# Side-chain changes in a nanobody designed against ribosomal protein S11

The starting design was a 123-residue nanobody that sat against ribosomal protein S11 from Gelidiales, using its three CDR loops and part of its framework. All structures and binding outcomes here were predicted in silico, not measured. Numbering is sequential along each chain and follows no antibody scheme.

Target: MTNINYSKSLLLKVYFQPTNILFTLTFLEGSIVFWTSVGMWKIRGTKKLTLAAIEIALKAIFKKVAQLNCKFLHIELCGFNKNKKTITKLLKSGSTKIRSISDKTSNPHNGCRKKKSRRI

Starting design: ELQLVESGGGLVQAGGSLTVSCAASGFTFNIEYPGWSRQAPGKERELVAAIDKRGRTNYADTVKGRFTISRDNAKNTLYLQMNSLKPEDTAMYYCAALKFRRIGGDDNLKEYWGQGTQVTVSG

Structure prediction before any mutation:
């Protein structure tokens, strides 16, 4: 049927946290390729995540994806952050090779956290 | 809390070799993706090498064939052997790792960085 080259498919896990967003990029079998965070790029001395820092972190991720010439990019989202909707839109626009985007927040594993039940 | 301390940096002539070390202490359970990053003055930080729990390695293209990452789990120490050093390898070298923390309802993945060790390659 298909002779899919496993080294050509990548998994991007996005870990949303209240004051940071972490990214891990792996091959499907789990071998690490790259990781970064928005916190790495934010202005020193502030706890706020800026759009500029988010864009820099995403640029680094997609640069690495492009360097590996992957066929497919799978994305897993986990956790909550006020920027989640914006980042999801930026992820969708960042690569034409995205095969799937899924939210694993309700299924805690590998650092994922369940959504709190809160009433505002 | 997990602490990472680098050592072994210094001045070395181009073509020379140097090994930097990173000692992990404190709560070292569930460390994921330990590795080395570097930052030269005025440049962005870049990942140099990483090693997973199974010993699989990944290297930046600029260092493949010259640098070797390894670890000693008994000593909680990560190594970077750097051979055939070039002036462009001059940078602050940082040990870094991700750690999974299982706590109810809170973030389960955190990044940790050492303070860095300077490597200067004169040519």
């Amino acid at each position: 049927m298909t002779n899919i080259n496993y080294s050509k498919s990548l998994l991007l896990k996005v870990y949303f946290q209240p004051t940071n967003i972490l990214f891990t990029l792996t091959f499907l079998e789990g071998s690490i390729v790259f990781w970064t965070s928005v916190g790495m790029w934010k202005i020193r001395g502030t706890k706020k995540l800026t759009l500029a820092a988010i864009e820099i972190a995403l640029k680094a991720i997609f640069k690495k994806v492009a360097q590996l010439n992957c066929k497919f990019l799978h994305i897993e989202l986990c956790g909550f952050n006020k920027n989640k909707k914006t980042i999801t839109k930026l992820l969708k626009s960042g690569s034409t090779k995205i095969r799937s985007i899924s939210d694993k927040t309700s299924n805690p594993h590998n650092g994922c956290r369940k959504k709190k039940s809160r009433r505002i | 809390e997990l602490q990472l301390v680098e050592s072994g940096g210094g001045l070395v002539q181009a073509g020379g070799s140097l090994t930097v070390s990173c000692a992990a202490s404190g709560f070292t359970f569930n460390i994921e993706y330990p590795g080395w990053s570097r930052q030269a003055p005025g440049k962005e930080r870049e990942l140099v090498a990483a090693i997973d729990k199974r010993g699989r390695t990944n290297y930046a293209d600029t260092v493949k064939g010259r640098f070797t990452i390894s670890r000693d789990n008994a000593k909680n120490t990560l190594y970077l052997q750097m051979n055939s050093l070039k002036p462009e390898d001059t940078a602050m070298y940082y040990c870094a790792a991700l750690k999974f923390r299982r706590i109810g309802g809170d973030d389960n993945l955190k990044e940790y960085w050492g303070q860095g060790t300077q490597v200067t390659v004169s040519g």

Binder Y33, L47, A96, L98 and W113 covered a hydrophobic patch formed by target I32, F34, W35 and M40. In CDR2, R56 formed a salt bridge with target E29, while CDR3 stretched across target Y15, Q17 and L22 to the loop around target C112. This design was the first reference, meaning the best design so far, on which each trial was built.

## 1. D52S

D52S replaced a CDR2 aspartate that only grazed target S31. In terms of predicted binding, it was a step backward from the reference and was dropped. The variant could not be placed reliably on the target, and so faint an original contact did not explain the loss.

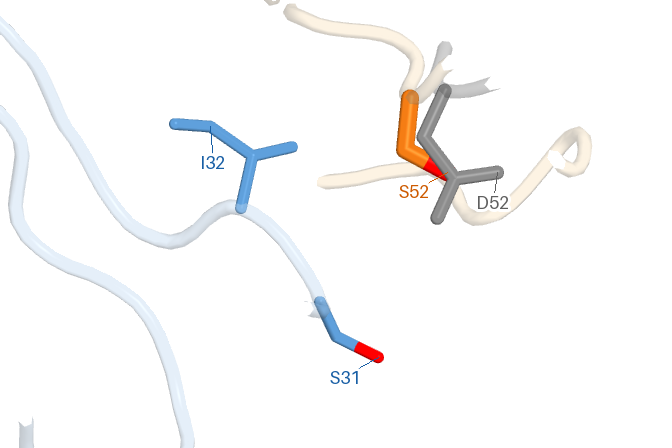
D52S near target S31 and I32, with the old side chain gray, the new one orange and target residues blue. The close-ups each come from a single predicted structure, whose polar contacts are dashed; the text counts only contacts that most of the models share.

## 2. D106Y+E111G

Both changes lay in CDR3, where D106 brushed target R113, and E111 hydrogen-bonded to target N20 and S37 while resting on W35. The binder with D106Y+E111G was expected to bind less avidly than the reference and was set aside. No dependable pose emerged. Losing the glutamate's hydrogen bonds was a plausible cause, although this trial could not separate the changes.

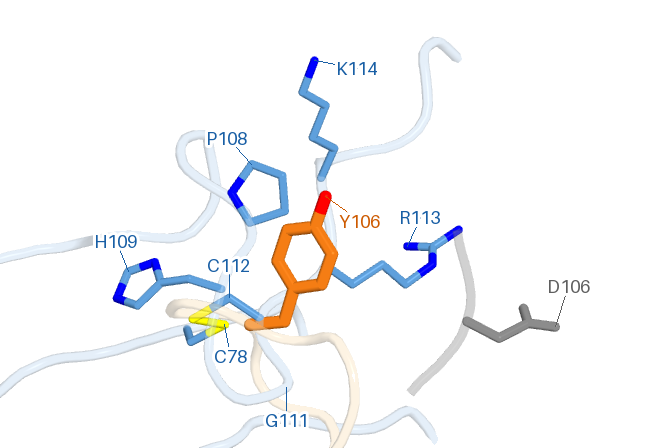
D106Y, with the variant laid onto the earlier pose, near target C78, P108 and R113.

## 3. D107E

D107E lengthened an acidic CDR3 side chain that lay against target Q17. Computed affinity stood about level with that of the reference, which was retained. The pose shifted and E107 found no steady partner, suggesting that the aspartate's contact was dispensable.

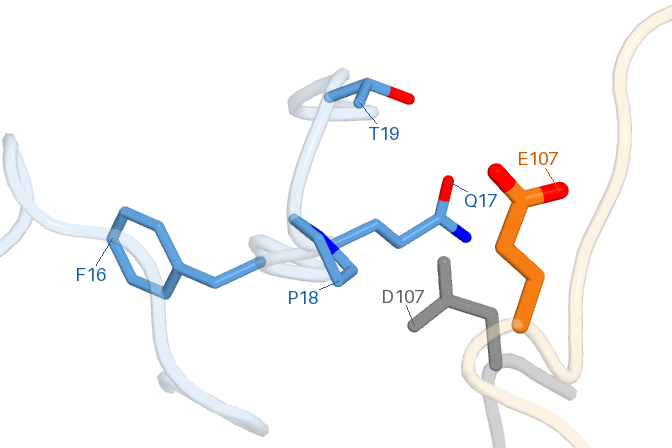
D107E beside target F16, Q17 and P18.

## 4. D106Y

D106Y alone put an aromatic ring in place of the aspartate that skimmed target R113. It made predicted binding stronger, and the variant became the reference. In a shifted pose, Y106 lay on target C78 and G79, binder L98 reached target L22, and binder I103 replaced D107 against target Q17. Binder N108 moved its hydrogen bond from the backbone of target C112 to that of F16. The ring probably supplied packing that aspartate could not, and the result implicated E111G in the loss in trial 2.

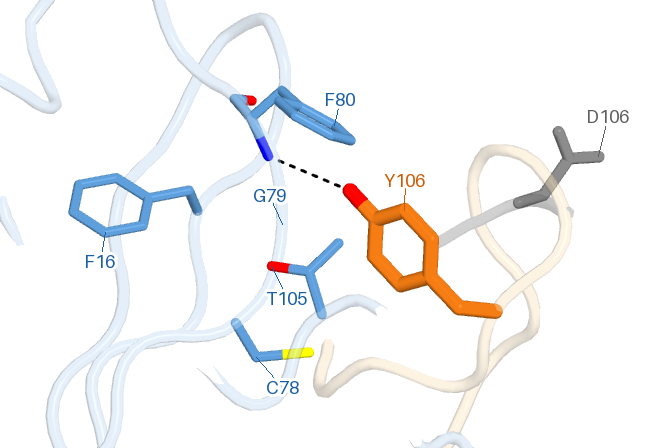
D106Y, with the old binder laid onto the new pose, near target C78, G79 and F80.

## 5. D107L+N108F

Two polar CDR3 residues became hydrophobic: D107, now against target R113, and N108, which touched target Y15 and hydrogen-bonded to the F16 backbone. The binder bearing D107L+N108F underperformed the reference in the predictions and was not kept. L107 scarcely reached target C112, F108 rested on target Q17 and P18, and binder I103 left Q17. Binder Y106 traded target G79 for R113. Phenylalanine's inability to keep the hydrogen bond may have mattered, but neither change was isolated.

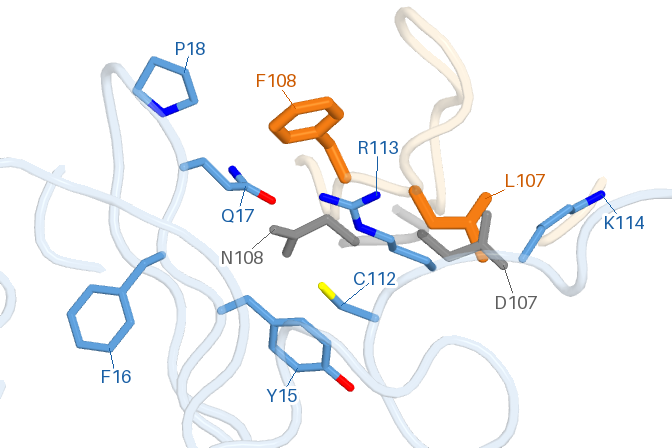
D107L+N108F among target Y15, Q17, P18, C112 and R113.

## 6. N108E

N108E substituted a longer, acidic side chain for the amide that met target Y15 and the F16 backbone. For modelled binding, this was a large step backward from the reference, so N108 stayed. The complex had no trustworthy pose. An amide can donate a hydrogen bond to a backbone carbonyl whereas a carboxylate cannot, which offered a likely reason.

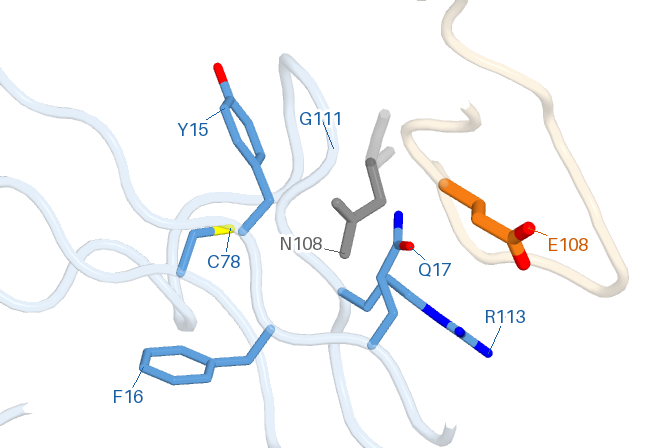
N108E near target Y15, F16 and Q17.

## 7. F29W

F29W enlarged a CDR1 aromatic residue that had no consistent contact with the target. The variant was predicted to bind about as avidly as the reference and was not carried forward. W29 also lacked a stable partner, so the added bulk apparently went unused.

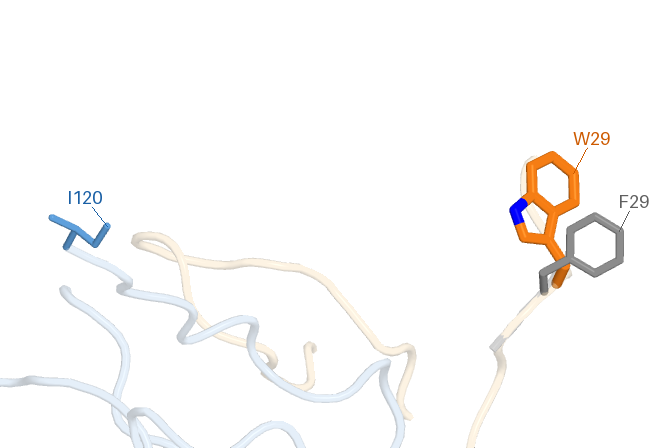
F29W shown with target I120.

## 8. N108D

N108D introduced a negative charge while preserving the size of the side chain facing target Y15 and F16. Predicted affinity stood far below that of the reference, and the change was dropped. The binder's placement was uncertain. Because both acids fared poorly, charge or the missing hydrogen-bond donor seemed a better explanation than length.

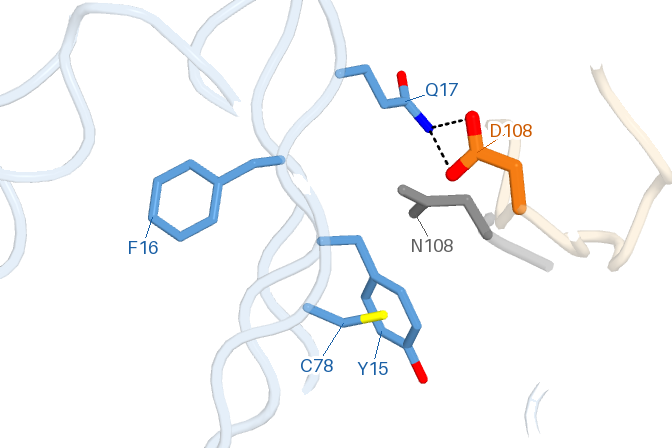
N108D near target Y15, F16, Q17 and C78.

## 9. N58Y

N58Y replaced a CDR2 asparagine that leaned on target V33. The change strengthened computed binding and entered the reference. Y58 spread across target I32, V33 and F34, while binder L47 gained contact with target W35 and binder E111 lost it. Broader coverage of this hydrophobic strand probably accounted for the gain.

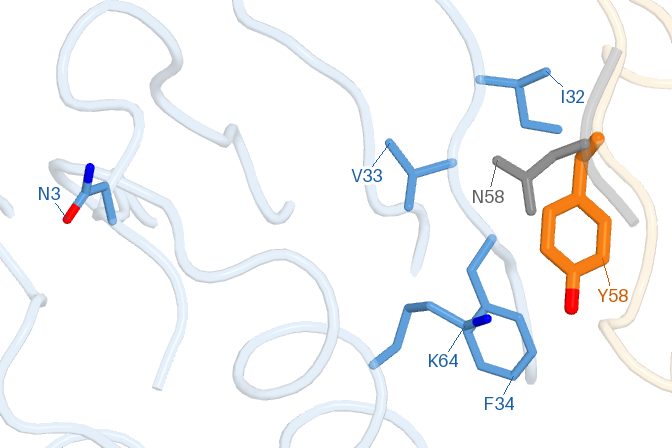
N58Y alongside target I32, V33 and F34.

## 10. P34M+Y58T

This trial changed binder P34, a CDR1 residue with no lasting target contact, and Y58, which covered target I32 through F34. The binder bearing P34M+Y58T was predicted to outperform the reference and took its place. T58 touched target I32 and V33 and hydrogen-bonded to the V33 backbone. M34 only grazed target W35, but binder Y33 and A50 settled onto that ring as binder W113 left it. Either this repacking or the new hydrogen bond could have helped.

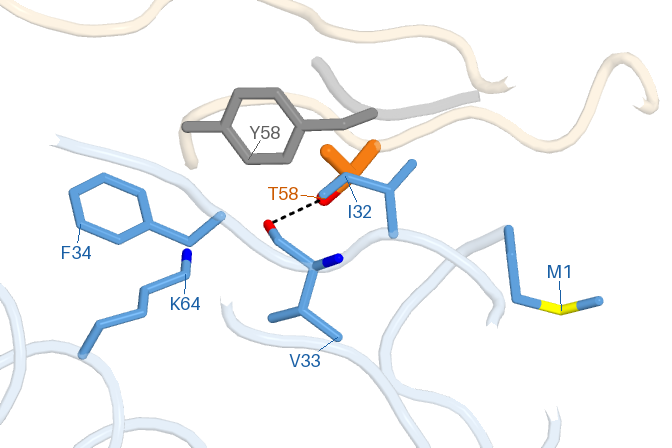
Y58T alongside target I32, V33, F34 and K64.

## 11. D107P

D107P put proline in place of the CDR3 aspartate resting on target R113. In terms of predicted binding, it was neither a clear gain nor a clear loss, and the reference stood. P107 lightly touched target Y15 and C78, and binder Y106 gained target P108. A negative charge here appeared unnecessary, even beside an arginine.

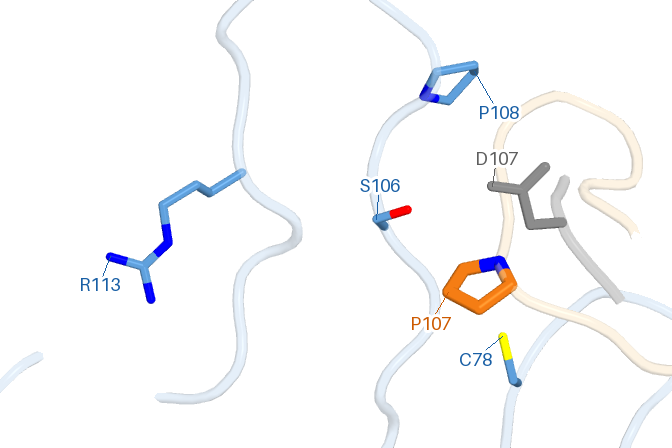
D107P near target C78, P108 and R113.

## 12. N30G

N30G removed a CDR1 side chain in marginal contact with target S117. The variant was expected to bind about as avidly as the reference, which was kept. G30 had no regular partner and binder Y106 lost a contact with target F80, suggesting that neither contact was decisive.

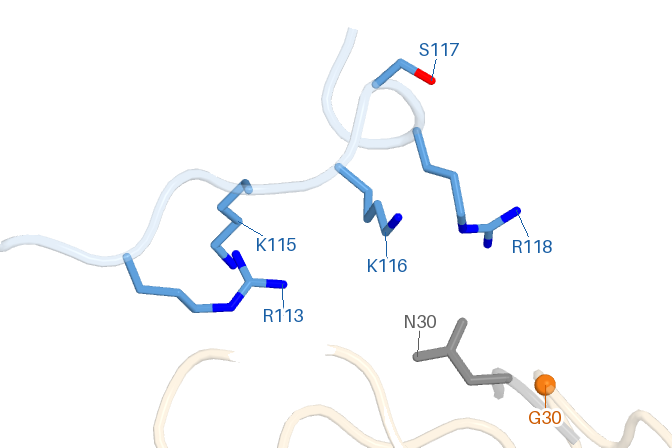
N30G near target K115, K116, S117 and R118.

## 13. E111N

E111N shortened and neutralized the CDR3 side chain that hydrogen-bonded to target N20 and S37. Modelled affinity fell far below that of the reference, so E111 was retained. N111 merely brushed target L22 and W35, and the pose shifted. Binder Y33 left target W35, binder R56 moved from target S31 to E29 and G30, and binder T58 switched its hydrogen bond to the backbone of target I32. The glutamate's reach and charge probably helped anchor the whole interface.

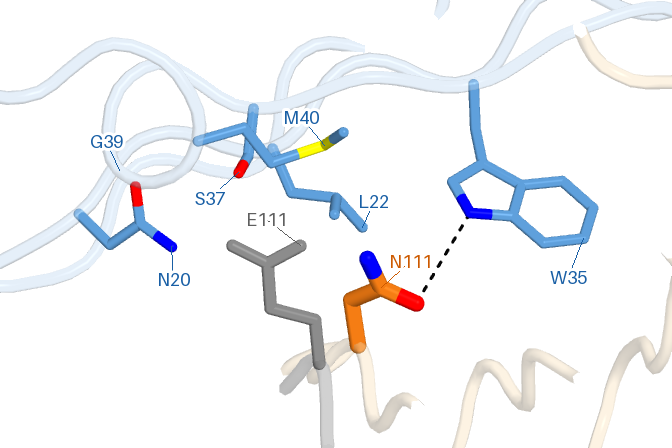
E111N among target N20, L22, W35 and S37.

## 14. T57I

T57I placed a hydrophobic side chain at a CDR2 position that just reached target I32. It made predicted binding weaker than the reference's and was discarded. I57 made no steady contact, while neighbouring T58 lost its packing on target I32 and moved its hydrogen bond from the V33 backbone to that of I32. These small rearrangements did not clearly explain the loss.

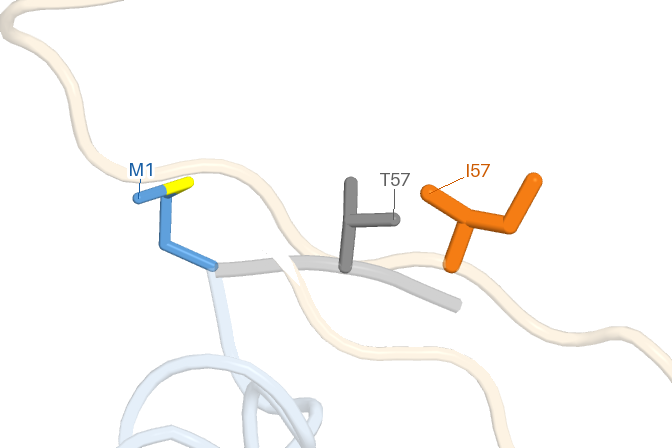
T57I shown with target M1.

## 15. T58N+D107P

This pair replaced T58, which touched target I32 and V33 and bonded to the V33 backbone, and D107, which lay on target R113. The binder bearing T58N+D107P performed much like the reference in the predictions and was not adopted. N58 kept only packing on target V33, and P107 skimmed target Y15 and C78. Since D107P alone had been neutral, the threonine's hydrogen bond seemed dispensable. This hinted that P34M had contributed in trial 10, although it was not tested alone.

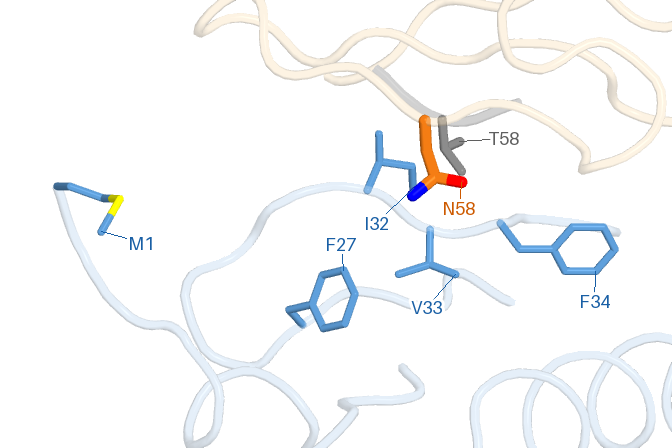
T58N beside target I32, V33 and F34.

## 16. D107E

D107E was tried in the updated reference, where the aspartate met target R113 instead of Q17. For computed binding it was essentially neither a gain nor a loss, and D107 stayed. E107 made only glancing contact with target C78, again suggesting a tolerant position.

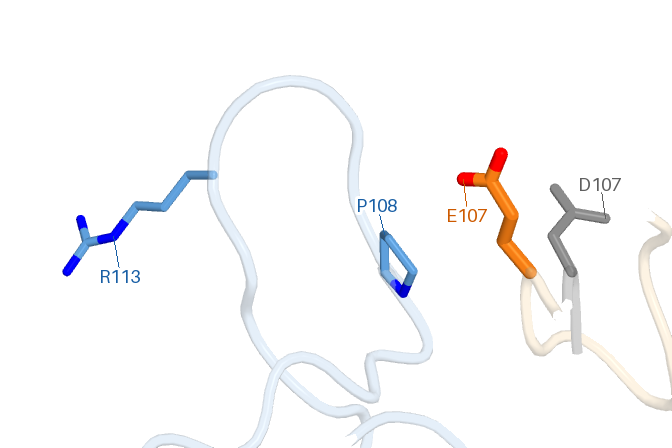
D107E near target P108 and R113.

## 17. F29S+E111A

These changes trimmed F29 in CDR1, now faintly touching target S117, and E111 in CDR3, the partner of target N20 and S37. The binder with F29S+E111A was predicted to bind less avidly than the reference and was not kept. S29 had no persistent contact, A111 only grazed target L22, and binder I103 left target Q17. Loss of the glutamate's hydrogen bonds fitted every replacement at 111, though F29S may have contributed. The contacts did not establish why asparagine had cost more.

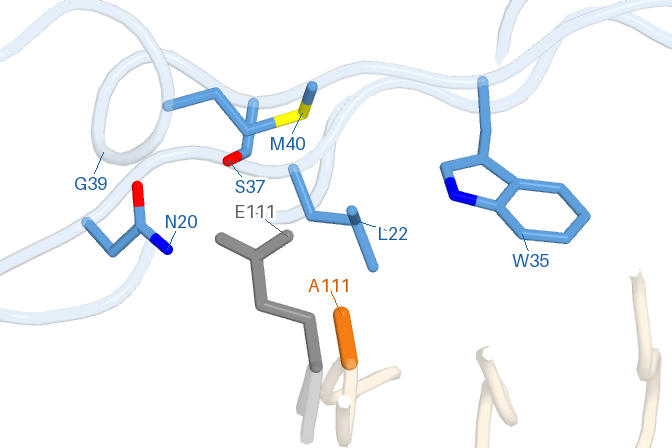
E111A among target N20, L22, W35 and S37.

## The final design and what the target favored

The best design came from trial 10 and carried P34M+N58T+D106Y relative to the start. Its predicted binding was far better than the starting design's, and its interface was modelled with moderate confidence.

Final design: ELQLVESGGGLVQAGGSLTVSCAASGFTFNIEYMGWSRQAPGKERELVAAIDKRGRTTYADTVKGRFTISRDNAKNTLYLQMNSLKPEDTAMYYCAALKFRRIGGYDNLKEYWGQGTQVTVSG

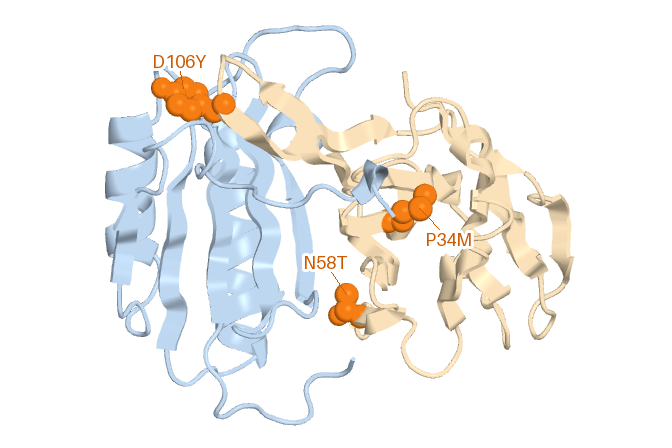
The whole final complex, with the target pale blue, the binder pale orange and side chains that differ from the start as orange spheres.

The predictions favored hydrophobic coverage of the target strand from I32 to W35, provided by binder Y33, L47, A50, A96 and L98, although these residues were never varied. Nearby, tyrosine at binder position 58 improved on asparagine, and methionine at 34 paired with threonine at 58 did better still. In CDR3, the predictions favored an aromatic ring at 106, which ended up against target F80 and T105. They also favored two polar anchors: a neutral amide at 108 for target Q17 and the F16 backbone, and glutamate at 111 for target N20 and S37.

Binder positions 29, 30 and 107 tolerated the single changes tried but offered no gain. The predictions argued against D52S and T57I in CDR2, and most strongly against placing an acid at 108 or giving up the glutamate at 111.